# Designing a minibinder against a DUF1937 protein

The target is a bacterial DUF1937 domain-containing protein: MKIYLACPYSHKDYSVCEYRVDIADKIAGILMKAGHVVFSPLSHSHPISKVLKGVSHLDHNFWLAQDLPILVEWADKMIIVCAPGWTESFGIHIEKVNADEFGIPVEHLYWNKIEEMLKENG

The starting design is an 89-residue minibinder: RLNMFKFVLGNGQEEFMRRWNRMNEAEWTAVARVFAEGFRLDLAVAKSGREDDPEVRREVNRQYRELFARIEAIFEAADRRAAREAAAQ

Here is the predicted structure of the unmutated complex.
């Protein structure tokens, strides 16, 4: 299954941003091992943001322009990684509403399940 | 080039986010739906191969201005709601 793995990112404390990327990387890897084809926006964009000049890692319009075509034209399903702070995420809210509008099923991966998955694989 | 998110956010993301963060979930959804209309327009233009046509660009920018006005109206309504709730306390 082609999975778009949405995870909250933006935070004033950069260490929280990196923690969120780490969660996304780990969940994406577990899903890949289970046989899925996974696009994780954070896993894709974070290393690029470290070397890209002139674009903030918090620049919503730049990063969403990369991600949304993949969500609506490629994905079979969107999975939301419901890590702490996910309900306040502008990016996830935009992604979820676009998924709904374009008929892409949305699944929530709640924190208790994330913790179980990370413990079993970690 | 033609990008609804850039049109709305490009010169004012920090202020936009302050206003966004004061809204409730229903208001977030209303704004996100306007962005979704803008994104659908962006995709249609890209698939047409006419993004560089001056007439297409003018029409797309006209539609962006209308979509932006709808977002602003939602923000203004959210501000009025917040003011009413504060007065009721």
């Amino acid at each position: 299954m082609k999975i778009y793995l949405a995870c909250p990112y933006s935070h004033k404390d950069y260490s929280v941003c990196e923690y969120r990327v780490d969660i996304a990387d780990k969940i994406a890897g577990i899903l890949m091992k289970a046989g899925h084809v996974v696009f994780s926006p954070l896993s894709h964009s974070h290393p690029i943001s470290k070397v890209l000049k002139g674009v903030s890692h918090l620049d919503h319009n730049f990063w969403l322009a990369q991600d949304l075509p993949i969500l609506v034209e490629w994905a079979d399903k969107m999975i939301i990684v419901c890590a702490p702070g996910w309900t306040e995420s502008f990016g996830i809210h935009i992604e979820k509403v676009n998924a709904d509008e374009f008929g892409i099923p949305v699944e929530h991966l709640y924190w208790n399940k994330i913790e179980e998955m990370l413990k079993e694989n970690g | 080039r033609l990008n609804m998110f850039k049109f709305v956010l490009g010169n004012g993301q920090e202020e936009f986010m302050r206003r966004w963060n004061r809204m409730n979930e229903a208001e977030w959804t209303a704004v996100a739906r306007v962005f979704a209309e803008g994104f659908r327009l962006d995709l249609a233009v890209a698939k047409s191969g006419r993004e560089d046509d001056p007439e297409v660009r003018r029409e797309v920018n006209r539609q962006y201005r209308e979509l932006f006005a709808r977002i602003e109206a939602i923000f203004e309504a959210a501000d009025r709601r917040a003011a009413r709730e504060a007065a009721a306390q």

Three binder helices meet a largely helical surface. On helix 1, Phe5 rests against target Asn61, Leu64, Leu68 and Ile94. Helix 2 covers target His60 and Phe90, while helix 3 runs from target Glu88 and His93 to Phe102 and Glu73.

All structures and outcomes here come from computation, not experiment. Each mutant is compared with the template, the best design so far. Residues belong to the binder unless marked as the target's.

## Mutant 1

What happens with K6V and L9H on helix 1, plus L43M on helix 3?

Prediction: The mutant ranks far worse, and no reliable binding pose emerges. Leu9 had rested on target Asn61 and Phe90, and Leu43 on target Phe102. Polar histidine may suit the first site poorly.

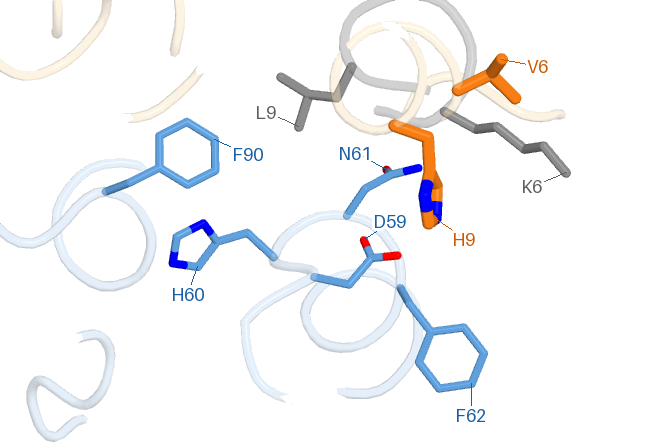
L9H and K6V near target Asn61 and Phe90, with old side chains gray, new ones orange and target residues blue. Dashes in these pictures mark polar contacts in a single prediction; the discussion ignores those that don't recur across predictions.

## Mutant 2

How does the design respond to Q13S, G38A and N61E, on helices 2, 3 and 4?

Prediction: It ranks much lower, again without a dependable pose. Of the three original residues, only Gln13 held steady contacts, hydrogen-bonding to the backbone of target Leu58 and His60. Serine may be too short to reach.

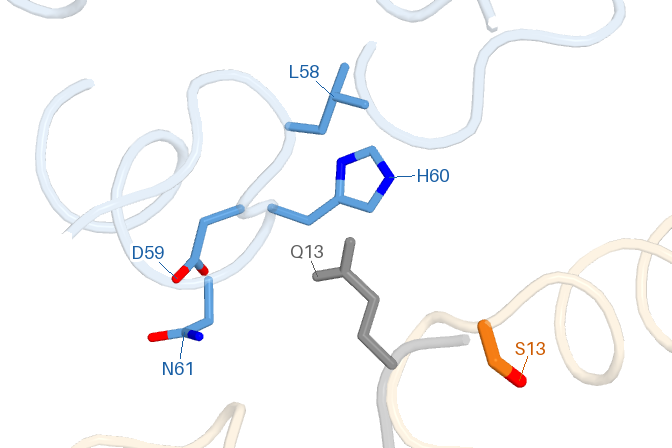
Q13S, laid onto the earlier pose, near target Leu58 and His60.

## Mutant 3

What do F16W on helix 2 and F39L on helix 3 do?

Prediction: They are expected to reduce affinity sharply. Leu39 keeps its predecessor's partners, but Trp16 only grazes target Phe90, where Phe16 had packed. Helix 1 also loses hydrophobic contacts, suggesting a disturbed fit.

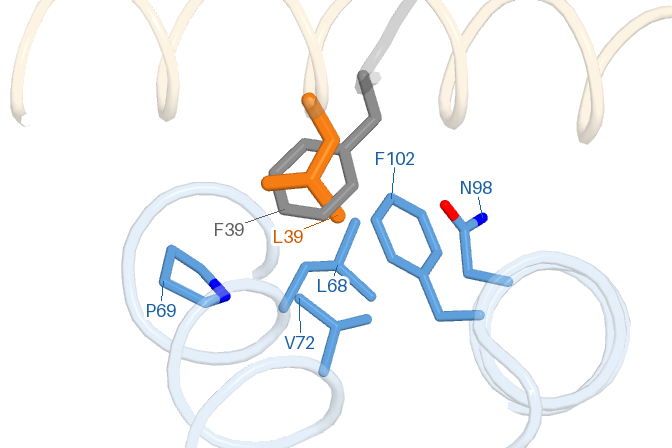
F39L among target Leu68, Pro69, Val72 and Phe102.

## Mutant 4

What if helix 3 takes two arginines, W28R and L43R?

Prediction: Predicted affinity is higher, making this the new template. Arg28 still lies against target Glu88 and His93 and adds a hydrogen bond to the target's Thr87 backbone. Arg43 keeps target Phe102 and forms a salt bridge with target Glu73. Arginine's long stem and charged tip plausibly suit these acidic surroundings, though neither substitution is tested alone.

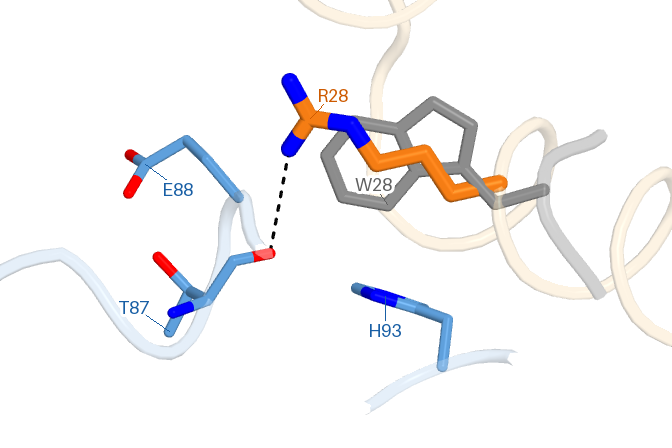
W28R beside target Thr87, Glu88 and His93.

## Mutant 5

Where do E25S and R43A, both on helix 3, leave the design?

Prediction: It ranks far lower. Glu25's hydrogen bond to target His93 disappears, as does Arg43's salt bridge. Neither short replacement holds a contact, and the binder shifts.

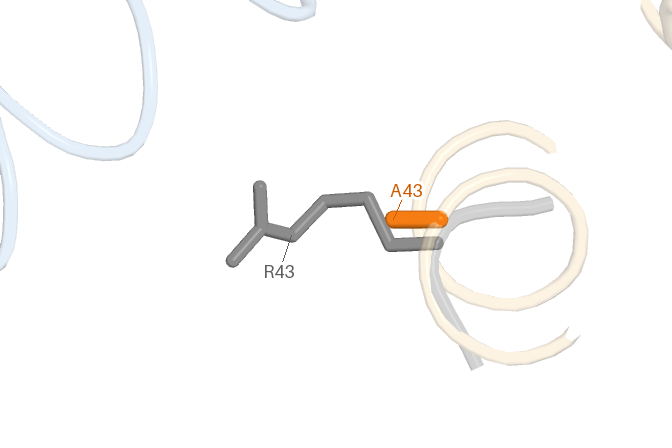
R43A, with the old binder laid onto the new pose and no target residue near enough to draw.

## Mutant 6

What follows from Q13A, F35L and F39L?

Prediction: The trio is predicted to diminish binding greatly. Ala13 cannot make glutamine's side-chain hydrogen bonds. On helix 3, Leu35 leaves target Phe90 and only brushes target Ile94, both covered by Phe35, while Leu39 retains its partners.

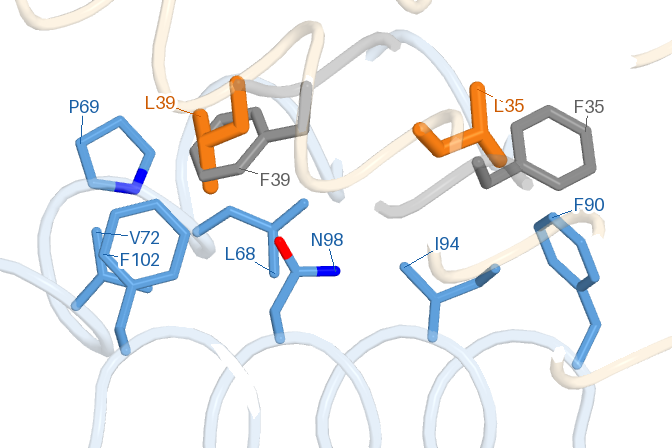
F39L and F35L near target Leu68, Phe90, Ile94 and Phe102.

## Mutant 7

How does the combination F5Q, Q13A and R28K fare?

Prediction: Predicted affinity is much lower. Polar Gln5 abandons Phe5's largely hydrophobic site for target Ala65. Ala13 touches target Asp59 but loses the backbone hydrogen bonds, and Lys28 keeps only target His93.

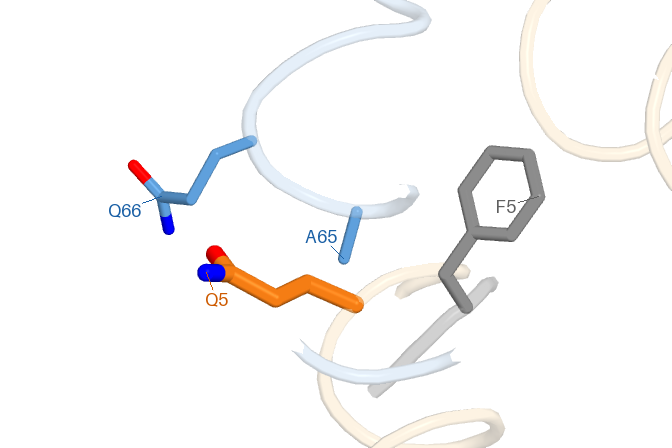
F5Q beside target Ala65 and Gln66, with the old binder laid onto the new pose.

## Mutant 8

What about N3S in the opening loop, with F5L and T29V?

Prediction: The mutant ranks better and becomes the template. Leu5 keeps target Asn61 and Leu64, trading target Leu68 and Ile94 for Phe90. Ser3 gives up a hydrogen bond to target Asn61, and Val29 on helix 3, like threonine before it, hardly meets the target. These contacts do not readily explain the gain.

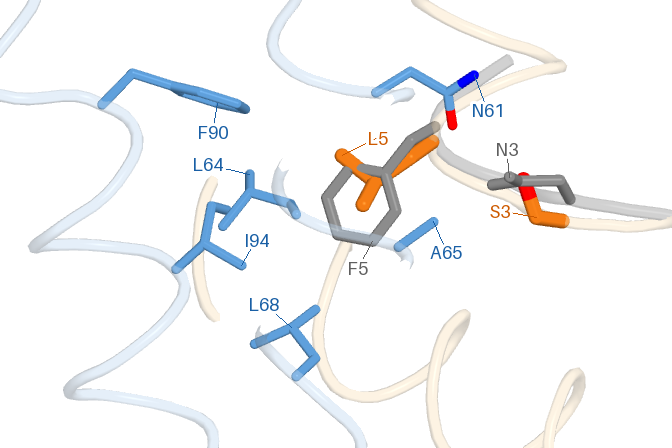
F5L and N3S near target Asn61, Leu64 and Phe90.

## Mutant 9

What is the effect of two tyrosines, K6Y and F35Y?

Prediction: A large reduction in affinity is expected. Tyr35 still packs against target Phe90 and Ile94, but position 6 loses its backbone hydrogen bond to target Asn61, and Gln13 leaves target His60. The added bulk may unsettle the fit.

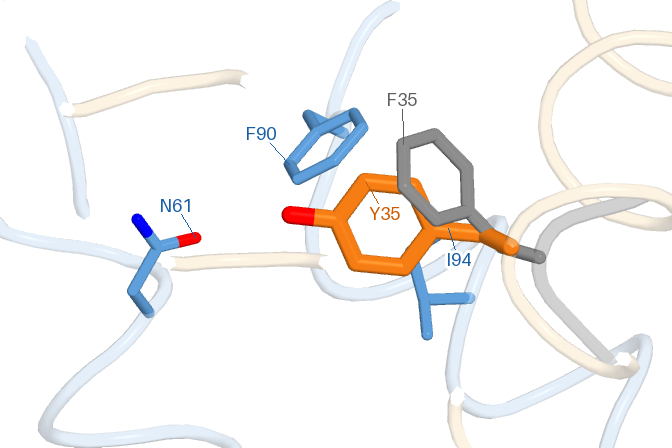
F35Y beside target Asn61, Phe90 and Ile94.

## Mutant 10

How do asparagines compare with arginines in R28N and R43N?

Prediction: They rank worse. Asn28 keeps target His93 but loses Glu88, and Asn43 merely skims target Phe102, with no salt bridge. Shorter, neutral side chains probably serve these acidic sites less well.

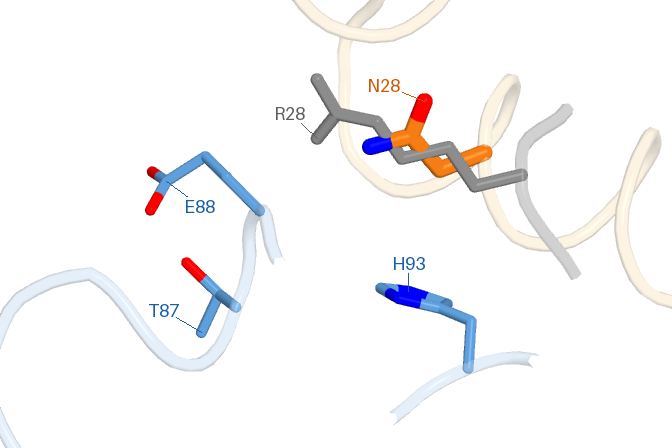
R28N near target Thr87, Glu88 and His93.

## Mutant 11

What comes of E25K, R33F and R43Q along helix 3?

Prediction: They are predicted to diminish binding substantially. Lys25 reverses the charge and loses target His93. Gln43 offers target Glu73 a hydrogen bond in place of the salt bridge, while Phe33 rests on target Val97 as arginine did.

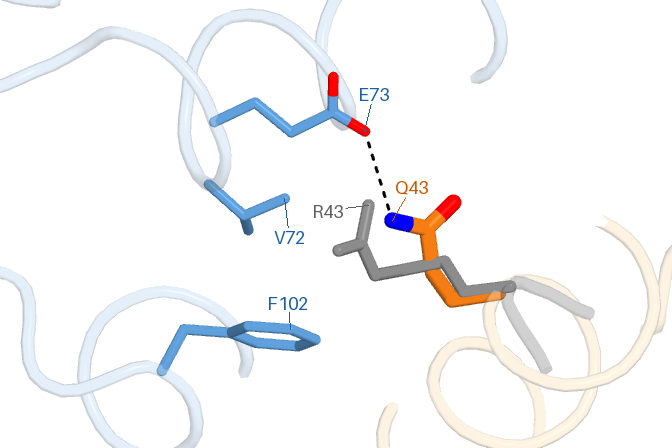
R43Q near target Val72, Glu73 and Phe102.

## Mutant 12

What happens with two isoleucines, S3I and W20I?

Prediction: The mutant ranks far worse, and its pose is uncertain. Ser3 was peripheral, whereas Trp20 on helix 2 covered target Phe90 and His93 and hydrogen-bonded to the target's Glu88 backbone. Isoleucine lacks both the broad ring and its donor, the likelier cause.

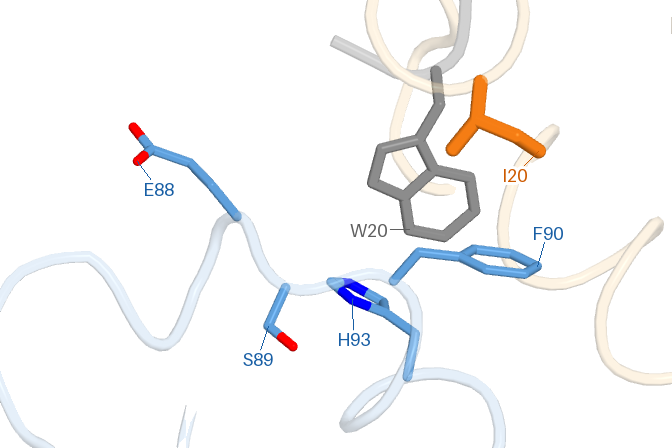
W20I near target Glu88, Phe90 and His93.

## Mutant 13

How does the template take L9K with F39L?

Prediction: Predicted affinity is far lower. Charged Lys9 loses leucine's contact with target Phe90, a ring that probably prefers a nonpolar neighbor. Leu39 keeps its hydrophobic partners but loses target Asn98.

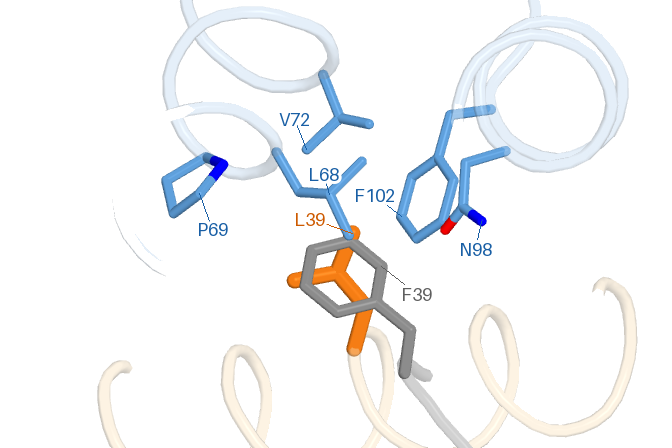
F39L among target Leu68, Val72, Asn98 and Phe102.

## Mutant 14

What do Q13G and F35H change?

Prediction: The pair ranks lower. Gly13 loses all of glutamine's contacts. His35 keeps target Ile94 and leaves target Phe90, but gains a hydrogen bond to target Asn61, perhaps partial compensation.

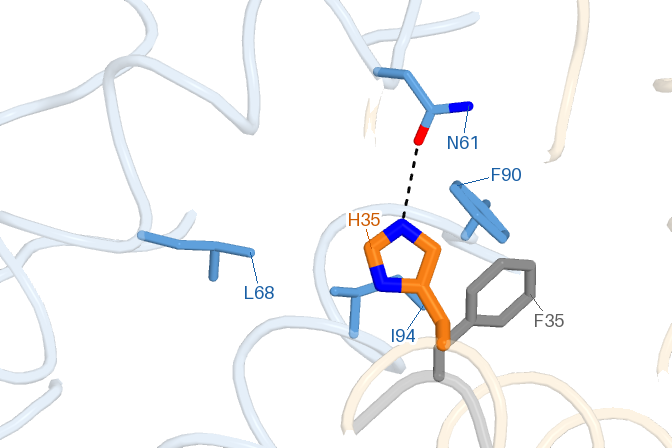
F35H near target Asn61, Phe90 and Ile94.

## Mutant 15

What results from L5F together with F39Y?

Prediction: Predicted affinity is essentially unchanged, so the template stays. Phe5 regains its original partners, while Tyr39 keeps target Leu68 and Val72 but loses Asn98 and Phe102. Both rings seem tolerated, although opposing effects could cancel.

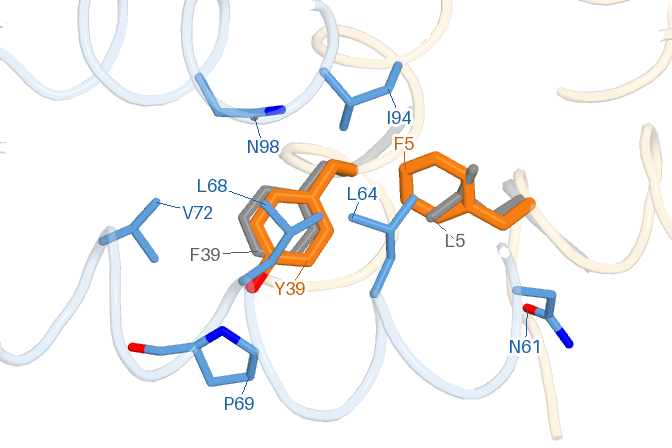
L5F and F39Y near target Leu64, Leu68, Val72 and Ile94.

## Mutant 16

Where do F16H, R33G and A36M lead?

Prediction: They are expected to reduce affinity greatly. On helix 3, Met36 packs more fully than alanine against target Val97, Asn98 and Glu101. However, His16 and Gly33 largely lose target Phe90 and Val97, respectively, and Gln13's hydrogen bonds vanish. Glycine may also loosen the helix.

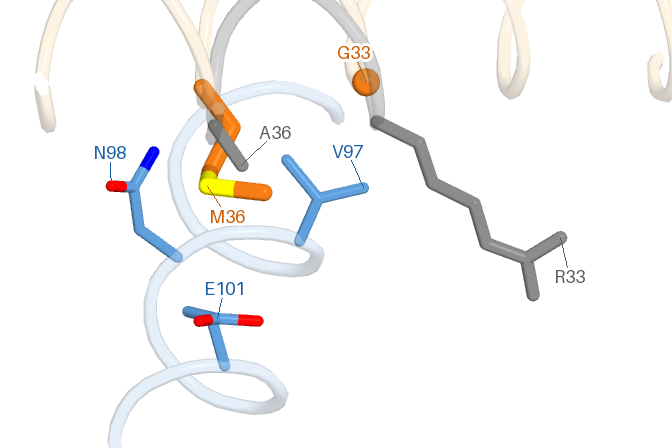
A36M and R33G beside target Val97, Asn98 and Glu101.

## Mutant 17

How does M17F on helix 2 pair with F39Y?

Prediction: The mutant ranks about level and is not carried forward. Phe17 meets target His60 and Phe90 as methionine did, and Tyr39 retains target Leu68, Val72 and Phe102. Similar nonpolar coverage may explain the tie.

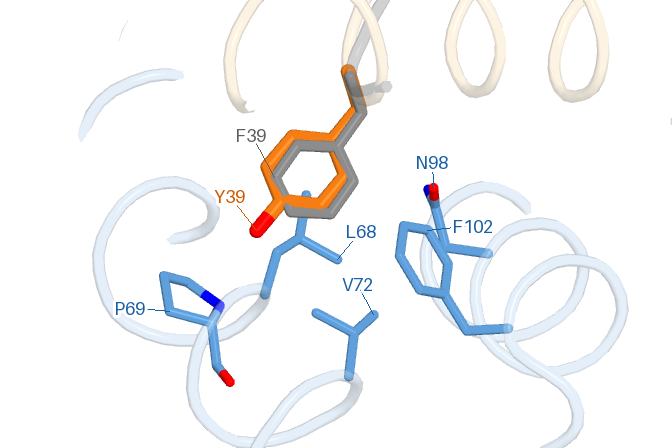
F39Y among target Leu68, Val72 and Phe102.

## What this target wants

Mutant 8 is the best design. It carries N3S, F5L, W28R, T29V and L43R and ranks far better than the start.

Its sequence is: RLSMLKFVLGNGQEEFMRRWNRMNEAERVAVARVFAEGFRLDRAVAKSGREDDPEVRREVNRQYRELFARIEAIFEAADRRAAREAAAQ

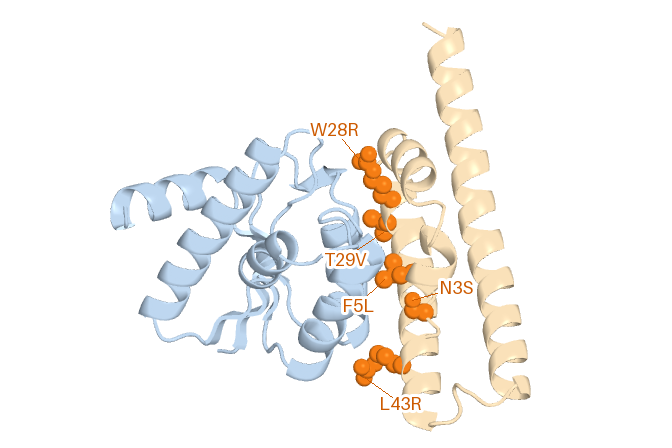
The final complex, with the target pale blue, the binder pale orange and side chains that differ from the start as orange spheres.

Because substitutions always came in groups, preferences at single positions are inferences. The predictions favor a nonpolar cluster around target Phe90: Leu9, Phe16, Trp20 and Phe35, with leucine or phenylalanine at 5 and methionine or phenylalanine at 17. Position 39 appears to suit phenylalanine or tyrosine against target Leu68 and Val72.

Around this core, they favor long polar side chains: Gln13 for the target's Leu58 and His60 backbone, Glu25 for target His93, Arg28 beside target Glu88, and Arg40 and Arg43 for salt bridges with target Glu101 and Glu73.

The predictions argue against polar or charged residues in the cluster, replacing its rings at 16, 20 or 35, leucine at 39, and shortening the side chains at 13, 25, 28 or 43.